# Mutating a minibinder against Cas2

The target is the bacterial CRISPR-associated endoribonuclease Cas2.

Target sequence: MKPNSWRTMWVVAMFDLPVQTKAARQRYARFRKLLLENGFGQLQYSVYIRHCSSFARAQALVERIGPCAPKDGHVLFFFLTDKQYGMTREFFGPKTAHLRPKIPAQIELF

Starting binder sequence: GDGDEGEEEERELIQKMWSLIFEIADNMRKGDYDAKKVAELAKKRKKAEDEVEKIIGDVDEDVRELFQILLMMLASALRMLLRGYRRARRRRR

Predicted structure:
Amino acid sequence: MKPNSWRTMWVVAMFDLPVQTKAARQRYARFRKLLLENGFGQLQYSVYIRHCSSFARAQALVERIGPCAPKDGHVLFFFLTDKQYGMTREFFGPKTAHLRPKIPAQIELF
Amino acid sequence: GDGDEGEEEERELIQKMWSLIFEIADNMRKGDYDAKKVAELAKKRKKAEDEVEKIIGDVDEDVRELFQILLMMLASALRMLLRGYRRARRRRR
């Protein structure tokens, strides 16, 4: 079965936001919180990902969140299909453990 | 044809590129910018780009799109790292 909606999407957010001042760190924390509240999970420092049931939903999500990004930094969104993410996820196993924190994925920063 | 070796090569390269993106991000988190490490990461990025160039004409469209995304992500990550490195070197005081 190859339905047209098989283009379910993963949205990857990658960002470089200043953190050198207290105000900048507060803007960073606020944006990070916004991503988490919208269902993103952290893959790595400043690299977040979320699944969306369709490309339309992924676009709507980015249109909602993107304008909230601090102007003093850079935020990029990338779209991966389920197939593309499946290729990616297969290789995040033990072989790449030395490149990721040993922190359980379910633990929030607070 | 014979796709098994090609598919395995694709998988290994995808993993290498993600691993490199994460390694760059981890160095940004630490904020401990070592010129030798930064140069090493830049060389690894260039090598990965060369490897993609060798195979990108022969892969499925979905895989080609993924490599293009990974190349953009890798370039962005390295630019972010280099920006931080330059700031740390010039404004450590």
């Amino acid at each position: 079965m190859k339905p047209n909606s098989w283009r379910t999407m993963w949205v990857v957010a990658m960002f470089d936001l200043p953190v050198q001042t207290k105000a900048a760190r507060q803007r960073y924390a606020r944006f990070r919180k916004l991503l988490l509240e919208n269902g993103f999970g952290q893959l790595q420092y400043s690299v977040y990902i979320r699944h969306c049931s369709s490309f339309a939903r992924a676009q709507a999500l980015v249109e909602r969140i993107g304008p909230c990004a601090p102007k003093d930094g850079h935020v990029l969104f990338f779209f991966l299909t389920d197939k593309q993410y499946g290729m990616t996820r297969e290789f995040f196993g033990p072989k790449t453990a030395h490149l990721r924190p040993k922190i359980p994925a379910q633990i929030e920063l607070f | 044809g014979d796709g098994d070796e090609g598919e395995e090569e694709e998988r290994e390269l995808i993993q290498k590129m993600w691993s490199l993106i994460f390694e760059i991000a981890d160095n940004m988190r630490k904020g401990d910018y070592d010129a030798k490490k930064v140069a090493e990461l830049a060389k690894k990025r260039k090598k990965a780009e060369d490897e993609v160039e060798k195979i990108i004409g022969d892969v499925d469209e979905d895989v080609r799109e993924l490599f293009q995304i990974l190349l953009m992500m890798l370039a962005s990550a390295l630019r972010m790292l280099l920006r931080g490195y330059r700031r740390a070197r010039r404004r450590r005081r």

All structures and changes in binding described here are computational predictions, not experimental observations.

## 1. S19K

S19, in the binder's first helix, makes no lasting contact with Cas2. Lysine here is predicted to leave binding about the same. The longer, charged side chain finds no partner either, although binder R87 gains a salt bridge to target D16 and binder R91 meets target Q20. The starting design remains the current lead.

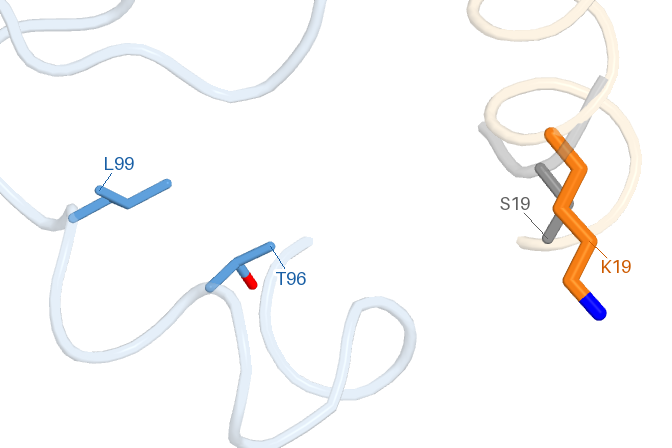
S19K near target T96 and L99, with the old side chain in gray, the new one in orange and target residues in blue. Here and below, any dashes link polar atoms that lie close in one sampled model; the discussion ignores those that don't recur across predictions.

## 2. L66Q

Binder L66, in the third helix, rests against target Q84 and M87. Glutamine is predicted to impair binding severely and is rejected. The mutant has no reliable modelled placement, but a polar amide is probably a poor substitute for leucine beside a nonpolar methionine.

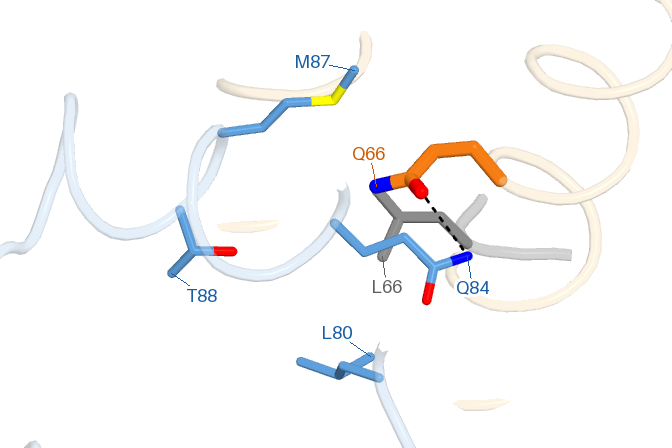
L66Q with target L80, Q84, M87 and T88.

## 3. A77F

A77, in the binder's third helix, only grazes target M14. Predicted binding hardly changes with phenylalanine, so alanine stays. The ring reaches target M14, S46 and V47, and binder M73 picks up target V12. Extra contacts do not necessarily make a better design.

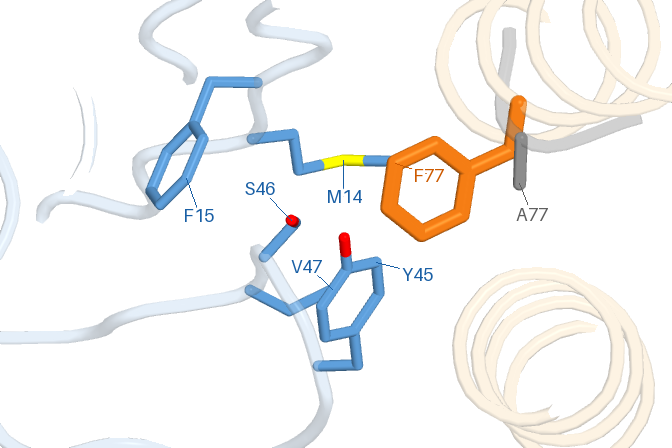
A77F with target M14, F15, Y45, S46 and V47.

## 4. M80A

Farther along that helix, binder M80 lies against F15 and D16 on a target strand. Trimming it to alanine is predicted to impair binding greatly, and the mutation is dropped. The modelled complex becomes uncertain, plausibly because a methyl group cannot fill the space that methionine occupied.

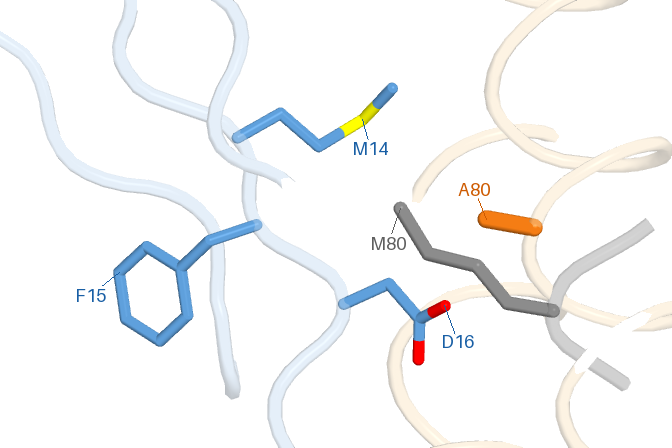
M80A with target M14, F15 and D16.

## 5. M28I

Binder M28, in the first helix, leans on Y45 in a target loop. Isoleucine is predicted to impair binding and is not kept. With no dependable arrangement to inspect, one can only infer that its shorter, branched side chain fits the tyrosine ring less well than flexible methionine.

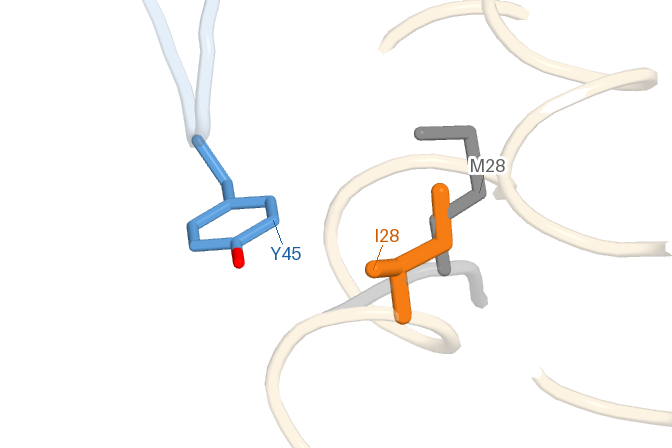
M28I beside target Y45.

## 6. E12I+I14H

Both mutations fall in the binder's first helix, where E12 has no regular partner and I14 contacts target M87. The pair is predicted to impair binding sharply and is discarded. The mutant cannot be placed with confidence. Polar histidine may suit M87 poorly, but its effect cannot be separated from that of E12I.

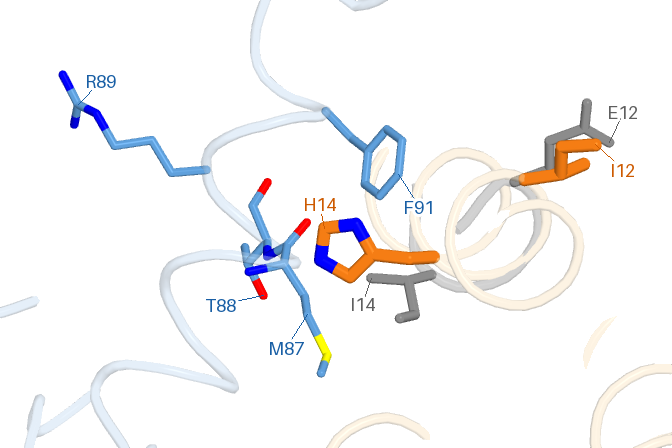
E12I+I14H laid onto the earlier design's pose, near target M87, T88, R89 and F91.

## 7. R11Y

Binder R11, also in the first helix, has no persistent contact with the target. Tyrosine is predicted to impair binding heavily, so the current lead keeps arginine. No trustworthy complex emerges, and the original contacts do not explain the loss.

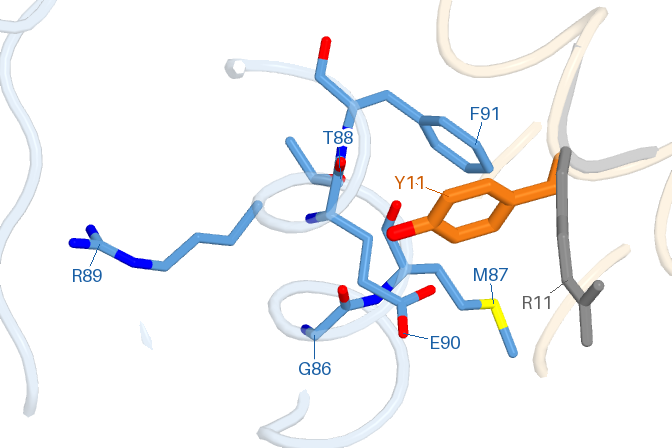
R11Y laid onto the earlier design's pose, near target G86, M87, T88, R89, E90 and F91.

## 8. R11L

The same unpartnered binder arginine now becomes leucine. This too is predicted to impair binding greatly and is rejected. The placement is again uncertain and the cause unclear, though the loss evidently does not require an aromatic ring.

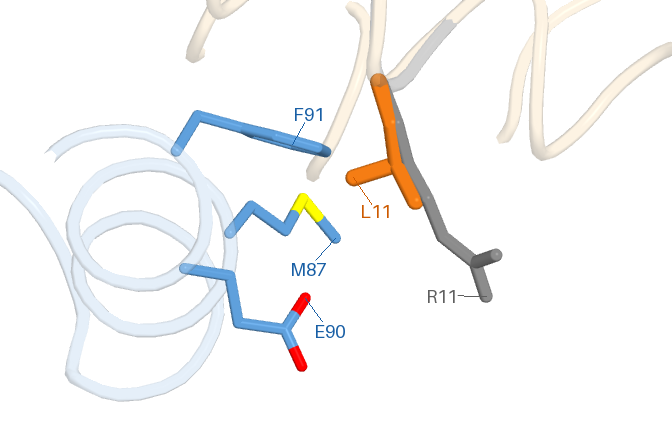
R11L laid onto the earlier design's pose, near target M87, E90 and F91.

## 9. E23Q+S76A

E23, in the binder's first helix, has no steady partner, while S76, in the third, brushes target M14 and L76. Together the mutations are predicted to improve binding, and this mutant becomes the current lead.

Binder Q23 still has no partner, A76 just reaches target L76, and binder W18 loses target F92, so the contacts do not explain the gain. Alanine favors helices and may suit nonpolar neighbors better than serine, while E23Q removes a negative charge. Either could contribute.

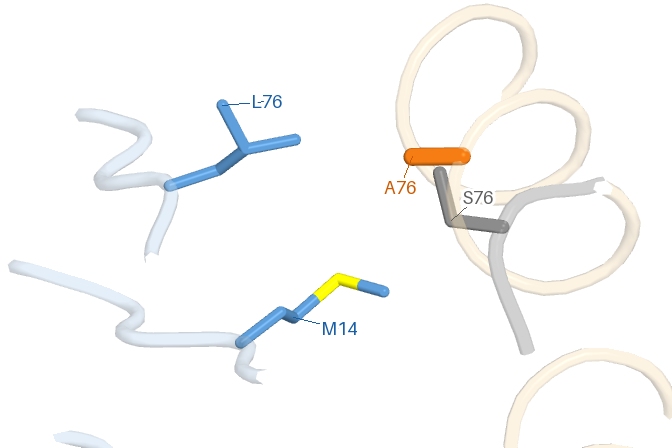
S76A with target M14 and L76.

## 10. L66Y

Binder L66, still against target Q84 and M87, is replaced by tyrosine. The change is predicted to improve binding and joins the current lead. Y66 keeps both neighbors and extends to target L80, while binder W18 gains target L43 and Y85. A broad ring probably covers this largely nonpolar patch more fully than leucine, supplying the surface that glutamine lacked.

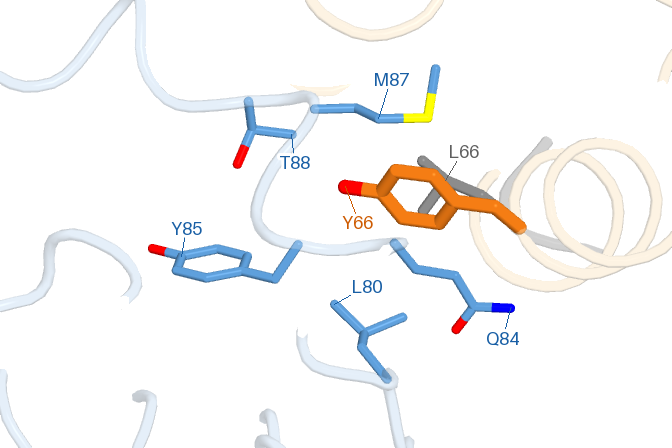
L66Y with target L80, Q84, Y85, M87 and T88.

## 11. R11K+I14N

In the current lead, binder R11 skims target M87 and binder I14 sits against it. This double mutation is predicted to impair binding severely and is not carried forward.

Binder K11 lightly touches target E90, and N14 hydrogen-bonds to the backbone of target M87. Elsewhere, binder D60 forms a salt bridge with target K83 and binder F22 meets target F92, but binder W18 loses target Y85. The new polar contacts may not repay the loss of isoleucine's nonpolar surface. That fits the I14H mutant, although neither mutant isolates position 14.

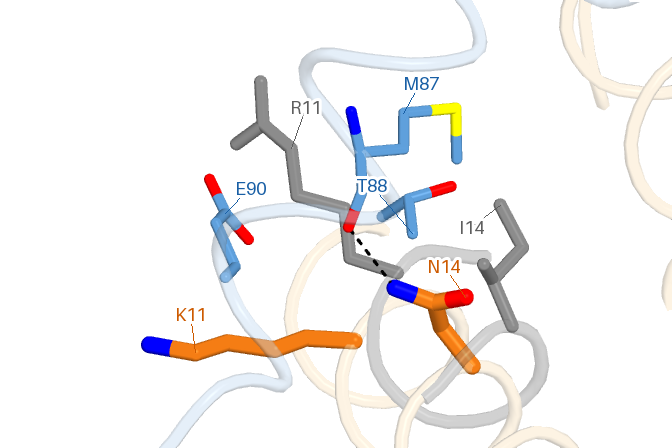
R11K+I14N with target M87, T88 and E90.

## 12. R91K

R91, in the binder's tail, makes only glancing contact with target Q20. With lysine, predicted binding is essentially unchanged, and the current lead stands. The contact disappears, which suggests that it contributes little.

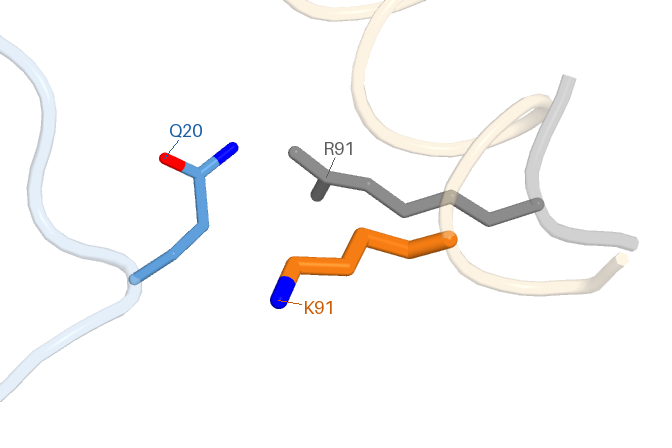
R91K near target Q20.

## 13. R29Y

Binder R29, in the first helix, lies against target Y45. Tyrosine is predicted to impair binding, so arginine is retained.

The new ring touches target Y28 and Y45, and binder W18, I21 and F22 gain target V12, M14 and F92, respectively. However, binder M28 loses target Y45, and binder W18 loses target Y85. The ring may shift the helix, giving up established contacts for less useful ones.

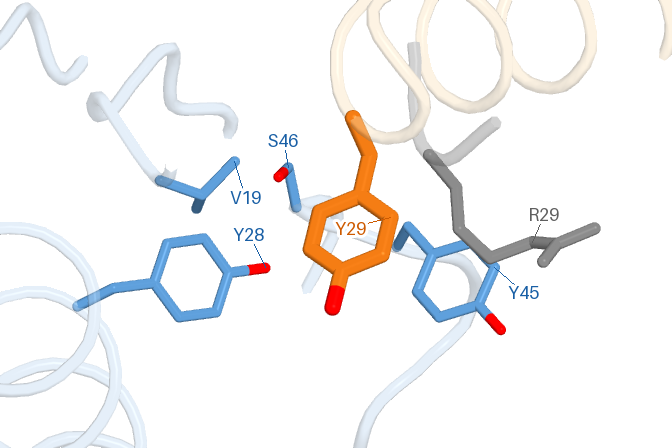
R29Y with target V19, Y28, Y45 and S46.

## 14. Y66Q

Binder Y66 covers target L80, Q84 and M87. Exchanging it for glutamine is predicted to impair binding drastically, and tyrosine stays. As with L66Q, no reliable complex results. Glutamine can hydrogen-bond, as tyrosine can, so the likely requirement here is the nonpolar bulk that tyrosine and leucine share.

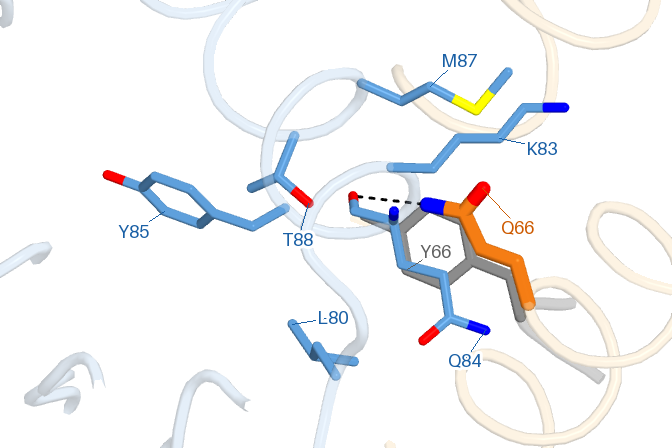
Y66Q with target L80, K83, Q84, Y85, M87 and T88.

## 15. R83L

In the current lead, R83 of the binder's third helix lies along target H74 and hydrogen-bonds to it. Leucine is predicted to impair binding greatly and is rejected.

Binder L83 only grazes target D16, while binder M28 loses target D16 and binder W18 loses target Y85. Leucine has no hydrogen-bond donor in its side chain and no positive charge to complement the aspartate, which probably makes it a poor match for this polar spot.

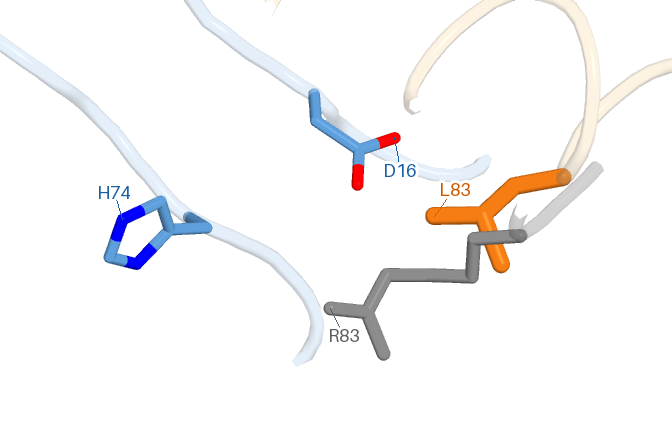
R83L with target D16 and H74.

## 16. M80F

Binder M80 now contacts target M14, F15, D16 and L76. Phenylalanine is predicted to improve binding, making this mutant the current lead. F80 keeps all those neighbors and adds target H74. Together with M80A, this suggests that the site rewards a large hydrophobic side chain, with the ring filling it more completely than methionine.

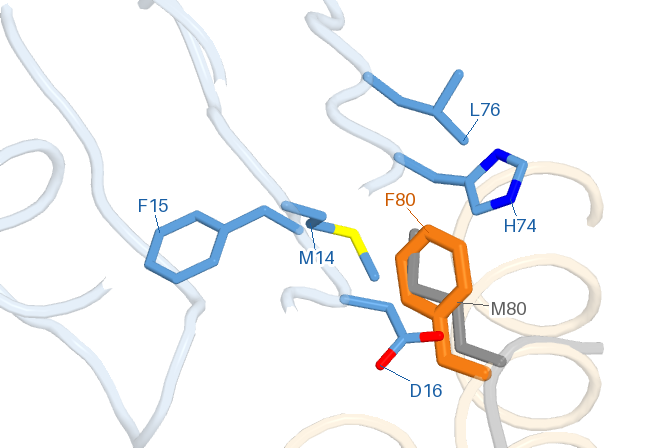
M80F with target M14, F15, D16, H74 and L76.

## 17. R11I

Binder R11 lightly touches target G86 and M87 in the current lead. Isoleucine makes little difference to predicted binding and is not adopted. It still skims target M87; binder W18 and F22 gain target F91, while binder Y66 loses a hydrogen bond to target T88.

The contrast with R11L is striking. The intervening mutations may have made the binder more tolerant, but both side chain and background differ, so the cause is unresolved.

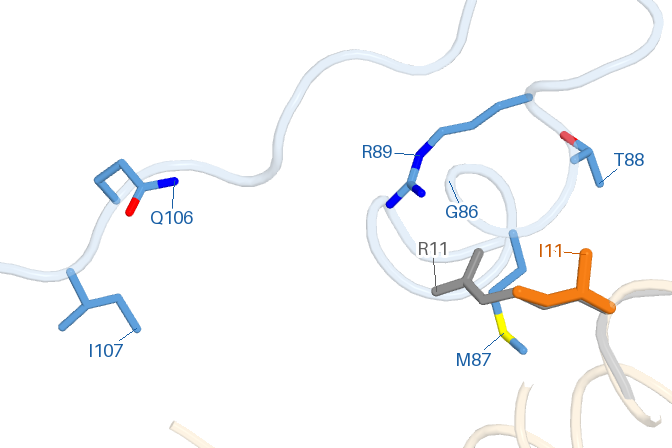
R11I with target G86, M87, T88 and R89.

## 18. R11Q

Binder R11, at the fringe of target G86 and M87, is next changed to glutamine. Predicted binding again holds level, and the current lead is unchanged. Q11 makes only faint contact with target M87. In this background, the position does not appear to need a positive charge.

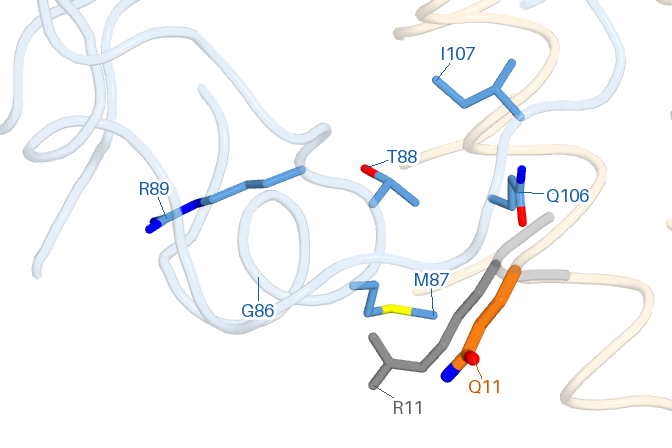
R11Q with target G86, M87, T88 and R89.

## 19. A25W+E65T

A25, in the binder's first helix, sits against target Q44, and E65, in the third, hydrogen-bonds to target Q84. The combination is predicted to impair binding severely and is discarded.

Binder W25 spreads across target M14, F15, Q44, Y45, S46 and V47, but binder W18 loses target L43, L80 and Y85. T65 scarcely reaches target Q84. The new tryptophan may wedge the helix away from its seat, or the missing hydrogen bond may be costly; this mutant cannot distinguish the two.

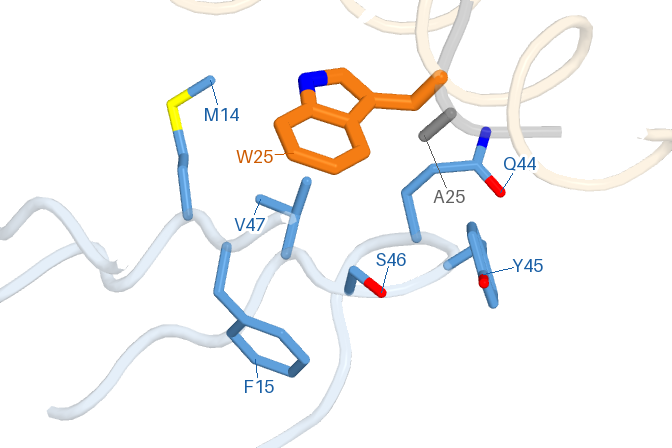
A25W with target M14, F15, Q44, Y45, S46 and V47.

## The final design

The best design carries E23Q+L66Y+S76A+M80F. These mutations together are predicted to improve binding greatly over the start, and the interface is modelled with confidence.

Final binder sequence: GDGDEGEEEERELIQKMWSLIFQIADNMRKGDYDAKKVAELAKKRKKAEDEVEKIIGDVDEDVREYFQILLMMLAAALRFLLRGYRRARRRRR

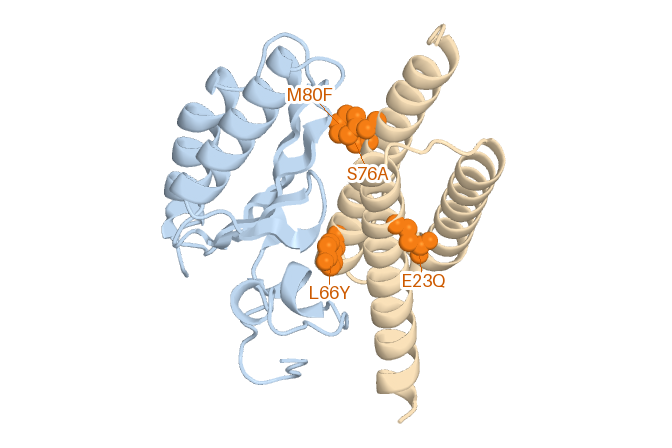
The whole final complex, with the target in pale blue, the binder in pale orange and side chains that differ from the start as orange spheres.

## What Cas2 wants from a binder

The predictions favor two helices that lay large hydrophobic side chains over the target's strands and neighboring helix. The clearest preferences are at binder positions 66 and 80. Tyrosine at 66 covers target L80, Q84 and M87 and hydrogen-bonds to target T88, while phenylalanine at 80 fits among target M14, F15, D16, H74 and L76. Glutamine at 66 and alanine at 80 are strongly disfavored.

Binder W18 lies against target L43, L80, Y85 and T88, and several disfavored mutants disturb its contacts. Binder F22, V63, I69 and M73 extend the nonpolar surface. None of these is mutated, so their importance is inferred from the structure. Beside target Y45, the predictions favor keeping binder M28 and R29 over isoleucine and tyrosine, respectively.

Around this core, the modelled interface pairs opposite charges: binder R83 and R87 with target D16, binder D62 with target K83, and binder E8 with target R89. Only R83 among these is tested, and arginine, which also hydrogen-bonds to target H74, is strongly preferred to leucine.

With less certainty, because the evidence comes from paired mutations, the predictions favor a nonpolar residue at binder position 14, a small one at 25, glutamate at 65, and Q23 together with A76. The substitutions tried at binder positions 19, 77 and 91 change little, while position 11 gives mixed results and is safest left as arginine. Above all, the predictions argue against stripping hydrophobic bulk from the core, or adding bulk that gains new contacts at the expense of established ones.